Side-chain preferences of a minibinder against ribosomal protein uL5

A phenylalanine on a surface loop is the most distinctive residue of this site on large ribosomal subunit protein uL5 from Aquifex aeolicus. The site also takes in several strands and further loops, some rich in basic residues, and the binder is a 93-residue helical miniprotein. All structures here are computed rather than measured, as is every verdict on whether a substitution strengthens, weakens or maintains binding.

Target sequence: MSATETKYVPRLYKKYKEEVVPILQKKFNYKSPMQIPRLQKIVVNMGVGEAVQDIRQLERAVEDLRAITGQQPVITRARKSEAGFKLRKGMPIGCKVTLRKERMWDFLDKLISVALPRVKDFKGLSPRSFDGRGNYAFGIAEQIVFPEIDYDKVDRIRGMDIIINTTAETDEEAFWLLSLLGLPIRSM

Starting binder sequence: MSFEQQDRLAELQRRLWRLRRATGGQEPVQVPAMLGVAGSPERMLRELRRFIRKYERFVREEPSPGAEEMLAILREALPIVEANAREHRRARQ

The two are predicted to dock like this:
């Protein structure tokens, strides 16, 4: 491979390496580069409770999630019977994608730069959505905030869960990591 | 919706996340996303009421700790979602 060939580098990964890492290192005084928080993965999940009764609902959710993330979703299924939820082992209950590396960074960039700005009356994400271990999760109630969704072809409004896993040990570290990347979380 | 109400909904979503882990990855349907950002207030209220009726039936027909916790979370969210829908209707009139 010649010295003139350039590999694709997501815009937010470049920002992470060049801008976010130095700030985090200074702020938290990390002893080793390995201590500096990183994004591990983003899981996007769509629950489809009607899937057993109407498989078309699941198929449409899969199409939406694939369009939004650029990755083929896997079907989620009940792992065991749970009579209180009227679930039997193996029932399809939704679909999800796990995004890593370039697709993770590109999805995060689109979420920050395109989807969230389209939210009417958006006042920022809650700082209460951290899990105590440096992970952040929230819901988007309507898939139509993503530009890949053709509003004229929507059969049903569907929401999704977005779960951002990081290597941060504390919510404060995760807050700074995500906020410096541009995720609009209100001040803690 | 006030920041306090938004933060309360976020706390309820965290309880749903913990509930999902406690049930071995069994996912309650779209409920966590419904409490998220960007929903039409009137649609969110309609969906929330639908889920409350669903889980009232589940608990009545076959009580379980998971279904009961789900119902509790949904009922705690209801006043917040109702207030937001009322406010939105007034702004459109």
């Amino acid at each position: 491979m010649s010295a003139t060939e350039t590999k694709y580098v997501p815009r937010l990964y470049k920002k992470y390496k060049e801008e976010v890492v130095p700030i985090l290192q200074k702020k938290f005084n990390y002893k080793s580069p390995m201590q500096i928080p990183r994004l591990q993965k983003i899981v996007v999940n769509m629950g489809v409770g009607e899937a057993v009764q109407d498989i078309r609902q699941l198929e449409r959710a899969v199409e939406d999630l694939r369009a939004i993330t650029g990755q083929q979703p896997v079907i989620t299924r009940a792992r065991k019977s749970e009579a209180g939820f009227k679930l039997r082992k193996g029932m399809p209950i939704g679909c999800k994608v796990t995004l890593r590396k370039e697709r993770m960074w590109d999805f995060l960039d689109k979420l920050i730069s395109v989807a969230l700005p389209r939210v009417k009356d958006f006042k920022g994400l809650s700082p209460r959505s951290f899990d105590g271990r440096g992970n952040y999760a929230f819901g988007i109630a309507e898939q139509i905030v993503f530009p890949e969704i053709d509003y004229d072809k929507v059969d049903r409004i569907r929401g999704m869960d977005i779960i951002i896993n990081t290597t941060a040990e504390t919510d404060e570290e995760a807050f700074w990591l995500l906020s410096l990347l541009g995720l609009p979380i209100r001040s803690m | 919706m006030s920041f306090e109400q938004q933060d309360r909904l976020a706390e309820l979503q965290r309880r749903l996340w913990r509930l999902r882990r406690a049930t071995g990855g069994q996912e309650p349907v779209q409920v966590p996303a419904m409490l998220g950002v960007a929903g039409s207030p009137e649609r969110m209220l309609r969906e929330l009421r639908r889920f409350i009726r669903k889980y009232e039936r589940f608990v009545r027909e076959e009580p379980s700790p998971g279904a009961e916790e789900m119902l509790a979370i949904l009922r705690e969210a209801l006043p917040i979602v109702e207030a937001n829908a009322r406010e939105h209707r007034r702004a459109r009139q």

In the starting design, which is the first running best, helix 1 runs from target Arg186 and the loop around Arg128 toward Asp161. Helix 2 and the following loop lie along the target's strands, while helices 3 and 4 meet its Phe85 loop.

The first mutant, A10D in helix 1, comes out far behind in the prediction. Binder Ala10 only grazes target Ser126, Arg128 and Ser129, whereas the aspartate hydrogen-bonds to Ser126 and forms a salt bridge with target Arg186. However, the binder shifts, and its Phe3 leaves target Lys123 and Arg186. The new polar contacts seem to come at the expense of the helix's fit.

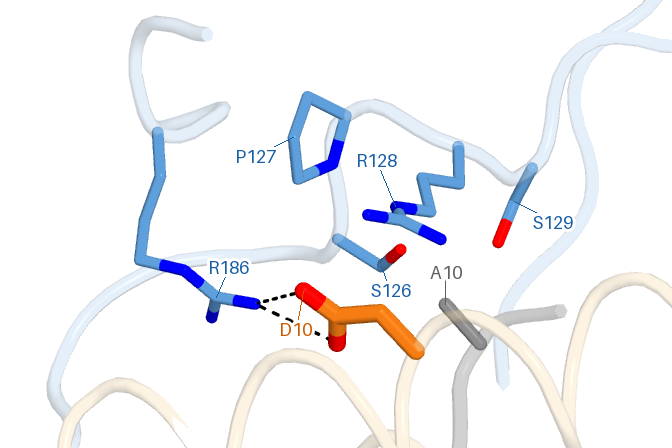
A10D near target Ser126, Arg128 and Arg186, with the old side chain gray, the new one orange and target residues blue. Only one of the repeated predictions is pictured each time, with dashes for its possible hydrogen bonds; the text follows the consensus of the predictions, so the two can differ.

R14Q, one turn along the helix, is a better predicted binder and becomes the running best. Both side chains rest against target Ser129, but the hydrogen bond moves from the backbone of target Phe130 to that of Ser129. A shorter, neutral amide may suit this loop, which already carries a positive charge at Arg128.

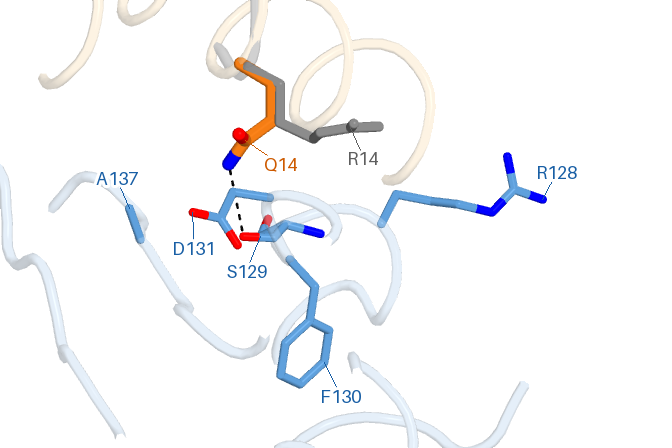
R14Q beside target Arg128, Ser129 and Phe130.

Adding W17R, also in helix 1, is expected to enhance affinity, and it is carried forward. The tryptophan lies against target Ala137, Phe138 and Asp161, hydrogen-bonding to the aspartate. Arginine keeps the Ala137 contact and makes a salt bridge with Asp161, suggesting that a complementary charge is worth more on these strands than a broad aromatic ring.

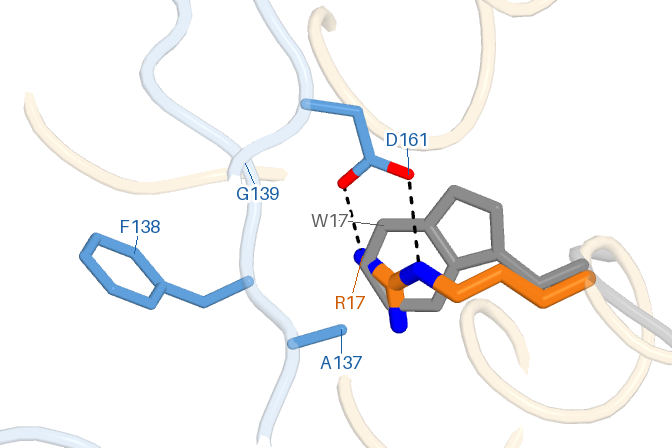
W17R with target Ala137, Phe138 and Asp161.

The combination of R20A, A38G and F58Y comes out level in the prediction and is not retained. Helix 1 loses the salt bridge from Arg20 to target Asp161, and glycine at loop position 38 has little contact with target Val119. In helix 3, tyrosine meets target Phe85 and Lys86 just as phenylalanine does. The substitutions may each matter little, or their effects may cancel.

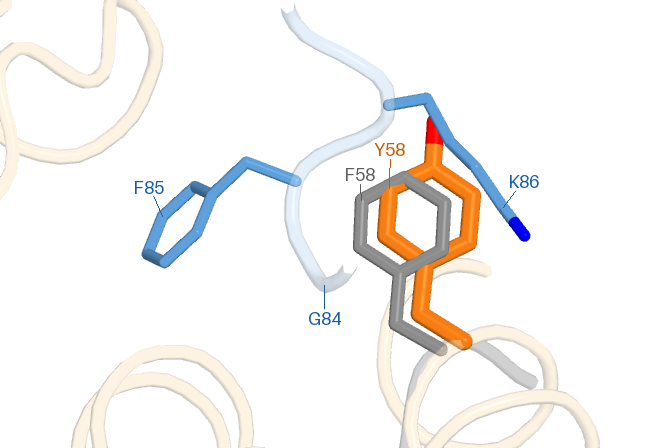
F58Y beside target Gly84, Phe85 and Lys86.

A38G alone likewise leaves predicted binding about the same, so the running best keeps its alanine. Removing the methyl group loosens the contact with target Val119, which therefore appears to contribute little.

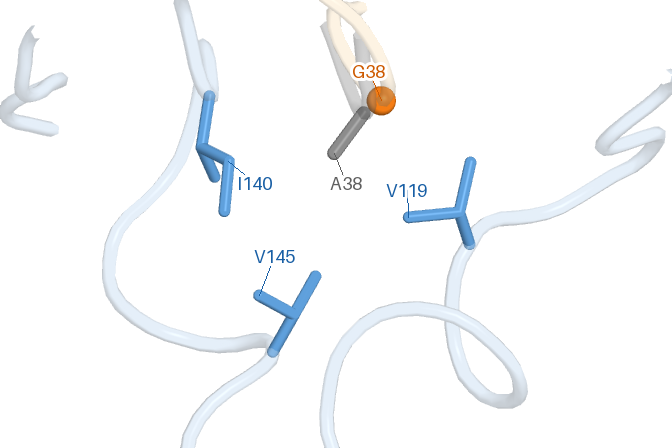
A38G near target Val119, Ile140 and Val145.

With A67Y in helix 4, the design is a far poorer predicted binder. Alanine sits against target Gly84, while tyrosine reaches target Phe85 and Lys86 and hydrogen-bonds to the lysine's backbone. Elsewhere, binder Glu27 leaves Phe85 and binder Gln14 loses a bond to the backbone of target Phe130. The bulky ring may prevent a close approach to the loop and so disturb distant contacts.

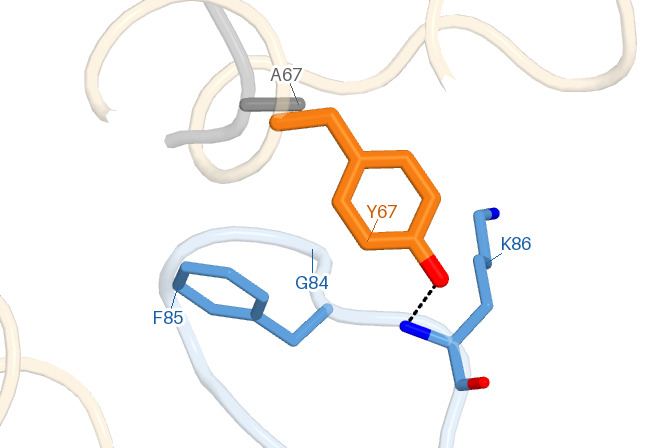
A67Y with target Gly84, Phe85 and Lys86.

R43S in helix 3 is expected to preserve affinity and is not adopted. The arginine lies along target Ile157 and bonds to its backbone, whereas serine makes no lasting contact. These interactions seem dispensable, or are offset by new ones such as binder Val37 against target Val119.

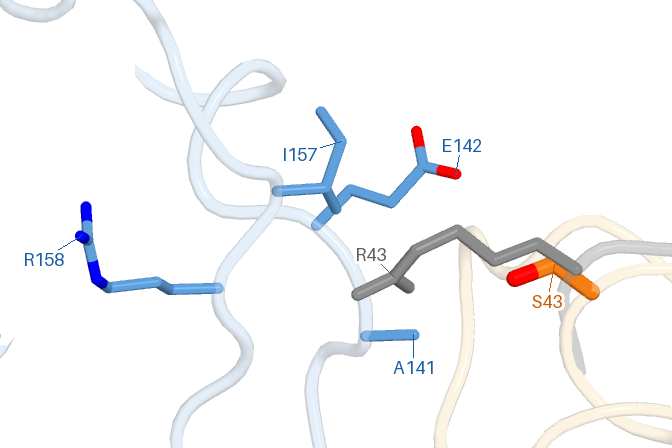
R43S near target Ala141, Glu142 and Ile157.

Together, M34L, S40D and F58Y tie with the running best in the prediction and do not replace it. Either residue at position 34 in helix 2 only brushes target Ala141. Loop position 40 bonds to target Glu142 through its backbone, which plausibly makes the side chain unimportant, and binder Tyr58 again keeps the contacts of the phenylalanine.

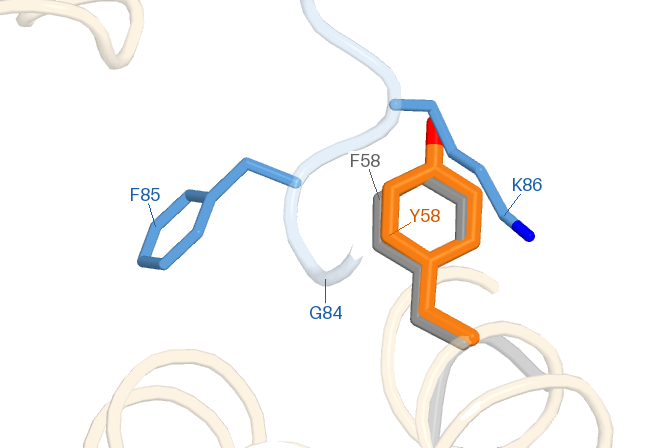
F58Y and the target loop from Gly84 to Lys86.

The mutant carrying E11W, V29T and A33M comes out behind in the prediction. In helix 1, tryptophan gives up the salt bridge from Glu11 to target Arg128 and finds no stable partner. In helix 2, Thr29 trades contact with target Asn45 for hydrogen bonds to the backbone around target Gly47. Binder Met33 reaches more of the strands but lacks the alanine's backbone bond to target Ala141. Any of these exchanges could be responsible.

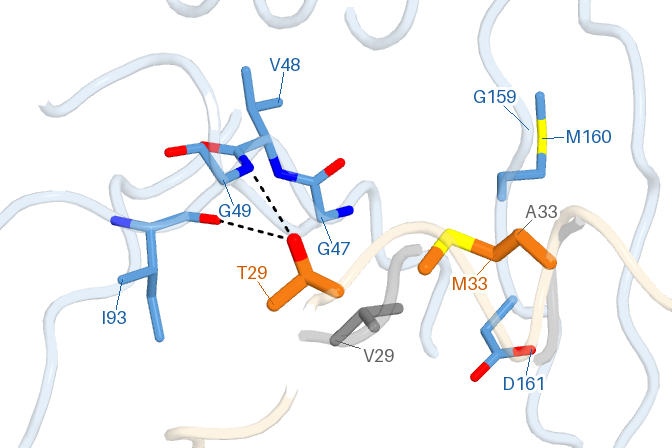
A33M and V29T among target Gly47, Val48, Gly49, Met160 and Asp161.

A10Y is expected to reduce affinity greatly. Binder Ala10 rests on target Arg128 in the running best, but the tyrosine lies against target Phe85 and Leu87, with the binder in a different orientation. Taken with A10D, this suggests that helix 1 seats properly only with a small residue here.

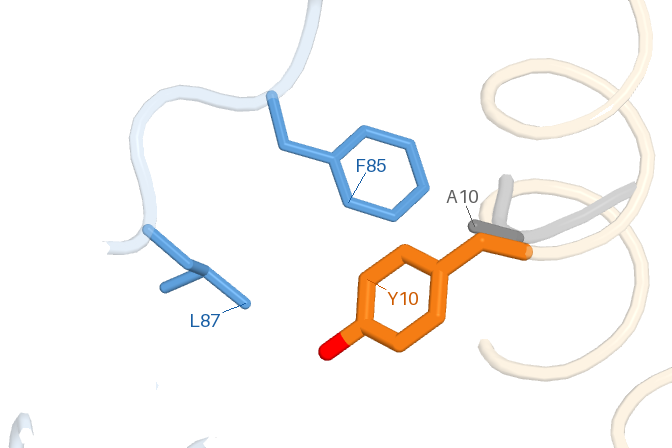
A10Y with target Phe85 and Leu87, the previous binder overlaid on the mutant's pose.

L19M, in helix 1, gives a poorer predicted binder. Leucine only skims target Phe85, and methionine has no persistent target contact, so the direct contacts explain little. Leucine may help to position its neighbours, since binder Glu27 also parts from target Phe85 and binder Phe58 from target Lys86.

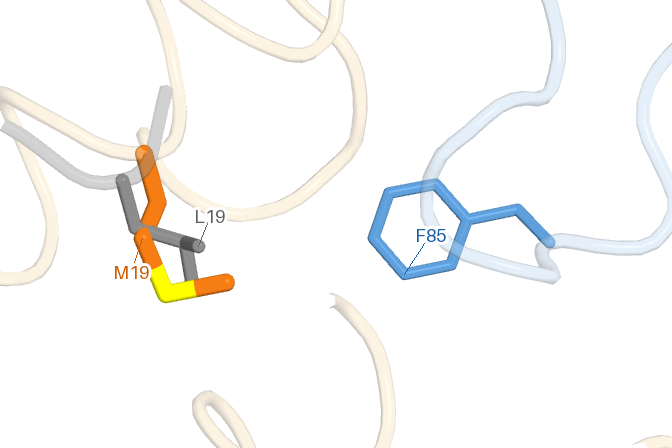
L19M near target Phe85.

Combining F3D, A33H and E62K puts the design behind in the prediction. Binder Asp3 replaces aromatic packing against target Lys123 and Arg186 with salt bridges. Binder His33 keeps the backbone bond to target Ala141 and adds hydrogen bonds to target Gly47 and Asp161, although Asp161 loses its pairing with binder Arg20. Reversing the charge at loop position 62 breaks a salt bridge to target Lys86. The gains apparently fail to cover the losses, but no single substitution can be blamed.

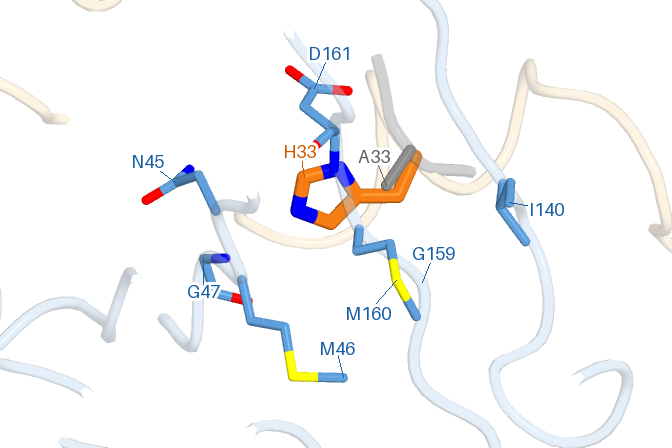
A33H among target Gly47, Gly159, Met160 and Asp161.

P32A, S40D and F58Y together come out ahead in the prediction, and all three enter the running best. Their own contacts hardly change and do not explain the result: position 32 in helix 2 stays at the fringe of target Gly139 and Asp161. Elsewhere, binder Gln30 gains a hydrogen bond to target Glu50, and the backbone of binder Arg21 gains one to target Arg79. Because S40D and F58Y bring no gain alongside M34L, removing the proline's backbone constraint is a plausible cause, but P32A is not tested alone.

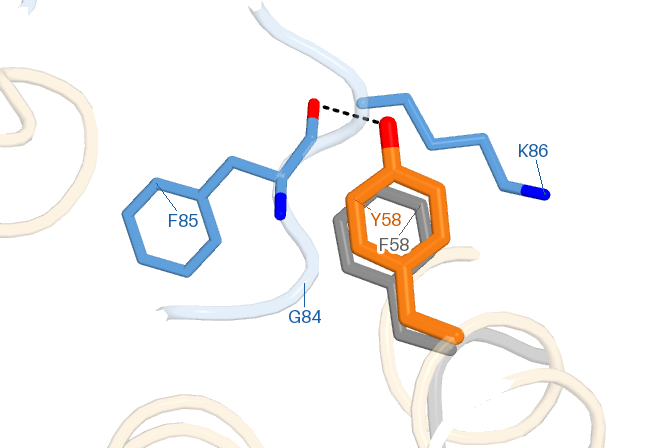
F58Y shown with target Gly84, Phe85 and Lys86.

P28I, also in helix 2, makes no appreciable difference to predicted binding and is set aside. Proline and isoleucine both lie against target Phe85, whose ring seems to accept either nonpolar partner.

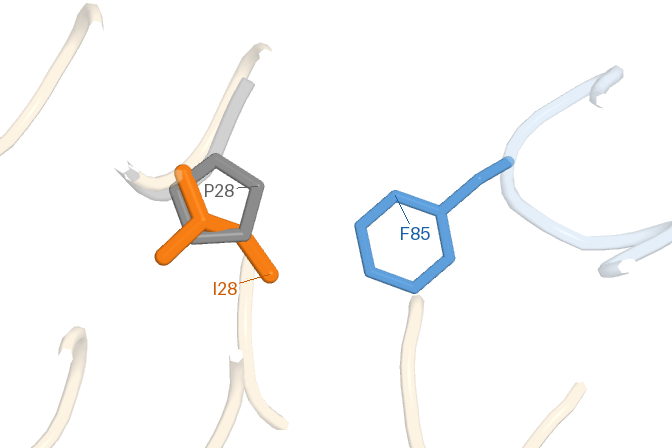
P28I beside target Phe85.

The mutant with G25F, A38H and S64I, all in loops, is a comparable predicted binder, and the running best stands. Binder Phe25 meets target Glu82, Phe85 and Leu87, and binder Ile64 meets Glu82, where the smaller residues have only glancing contacts. Binder His38 extends beyond target Val119 to Lys120 and Val145. The added surface may be offset by the cost of ordering these loops.

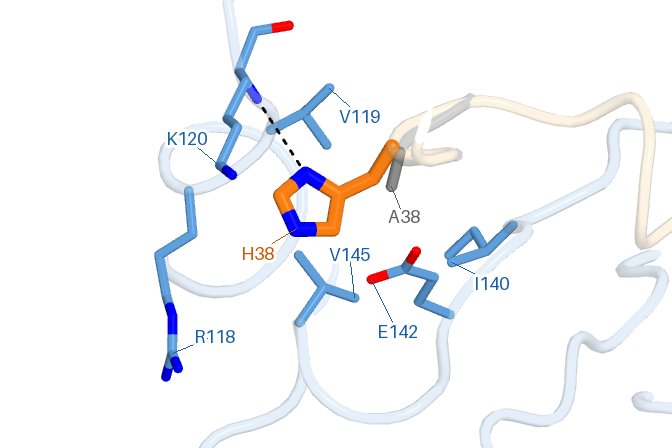
A38H with target Val119, Lys120 and Val145.

R21Q in helix 1 comes out even in the prediction and is not kept. The backbone hydrogen bond to target Arg79 fades to a marginal contact, which suggests that the interface depends little on it.

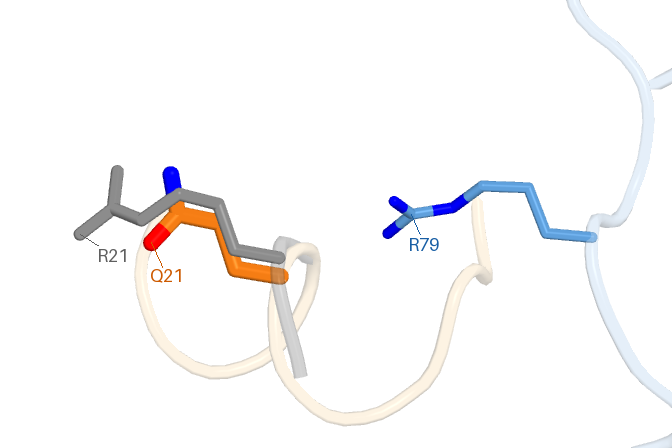
R21Q near target Arg79.

The best design of the series carries R14Q, W17R, P32A, S40D and F58Y. It is a far better predicted binder than the starting design, and its interface is modelled with confidence.

Final binder sequence: MSFEQQDRLAELQQRLRRLRRATGGQEPVQVAAMLGVAGDPERMLRELRRFIRKYERYVREEPSPGAEEMLAILREALPIVEANAREHRRARQ

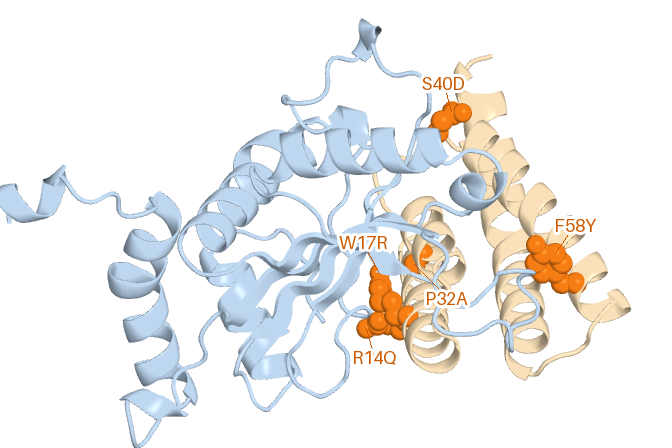
The whole final complex, with the target pale blue, the binder pale orange and the side chains that differ from the start as orange spheres.

The predictions most clearly favor two features of helix 1: a neutral hydrogen-bonding side chain at position 14, facing the backbone of target Ser129 and Phe130, and a positive one at position 17, facing target Asp161. Binder Ala32 is favored in company with Asp40 and Tyr58. The modelled interface also rests on binder Phe3, Gln6 and Asp7 around target Arg186, on backbone bonds from binder Ala33 and Val37 to target Ala141, and on aromatic rings at binder positions 55 and 58 against target Phe85, although none of these is tested singly. Binder positions 21, 28, 38 and 43 tolerate the replacements tried.

The predictions also favor keeping alanine at binder positions 10 and 67 and leucine at 19. The changes they most strongly disfavor put a larger side chain where an alanine lies close to the target's Arg128 or Phe85 loop, even when that side chain makes new contacts of its own.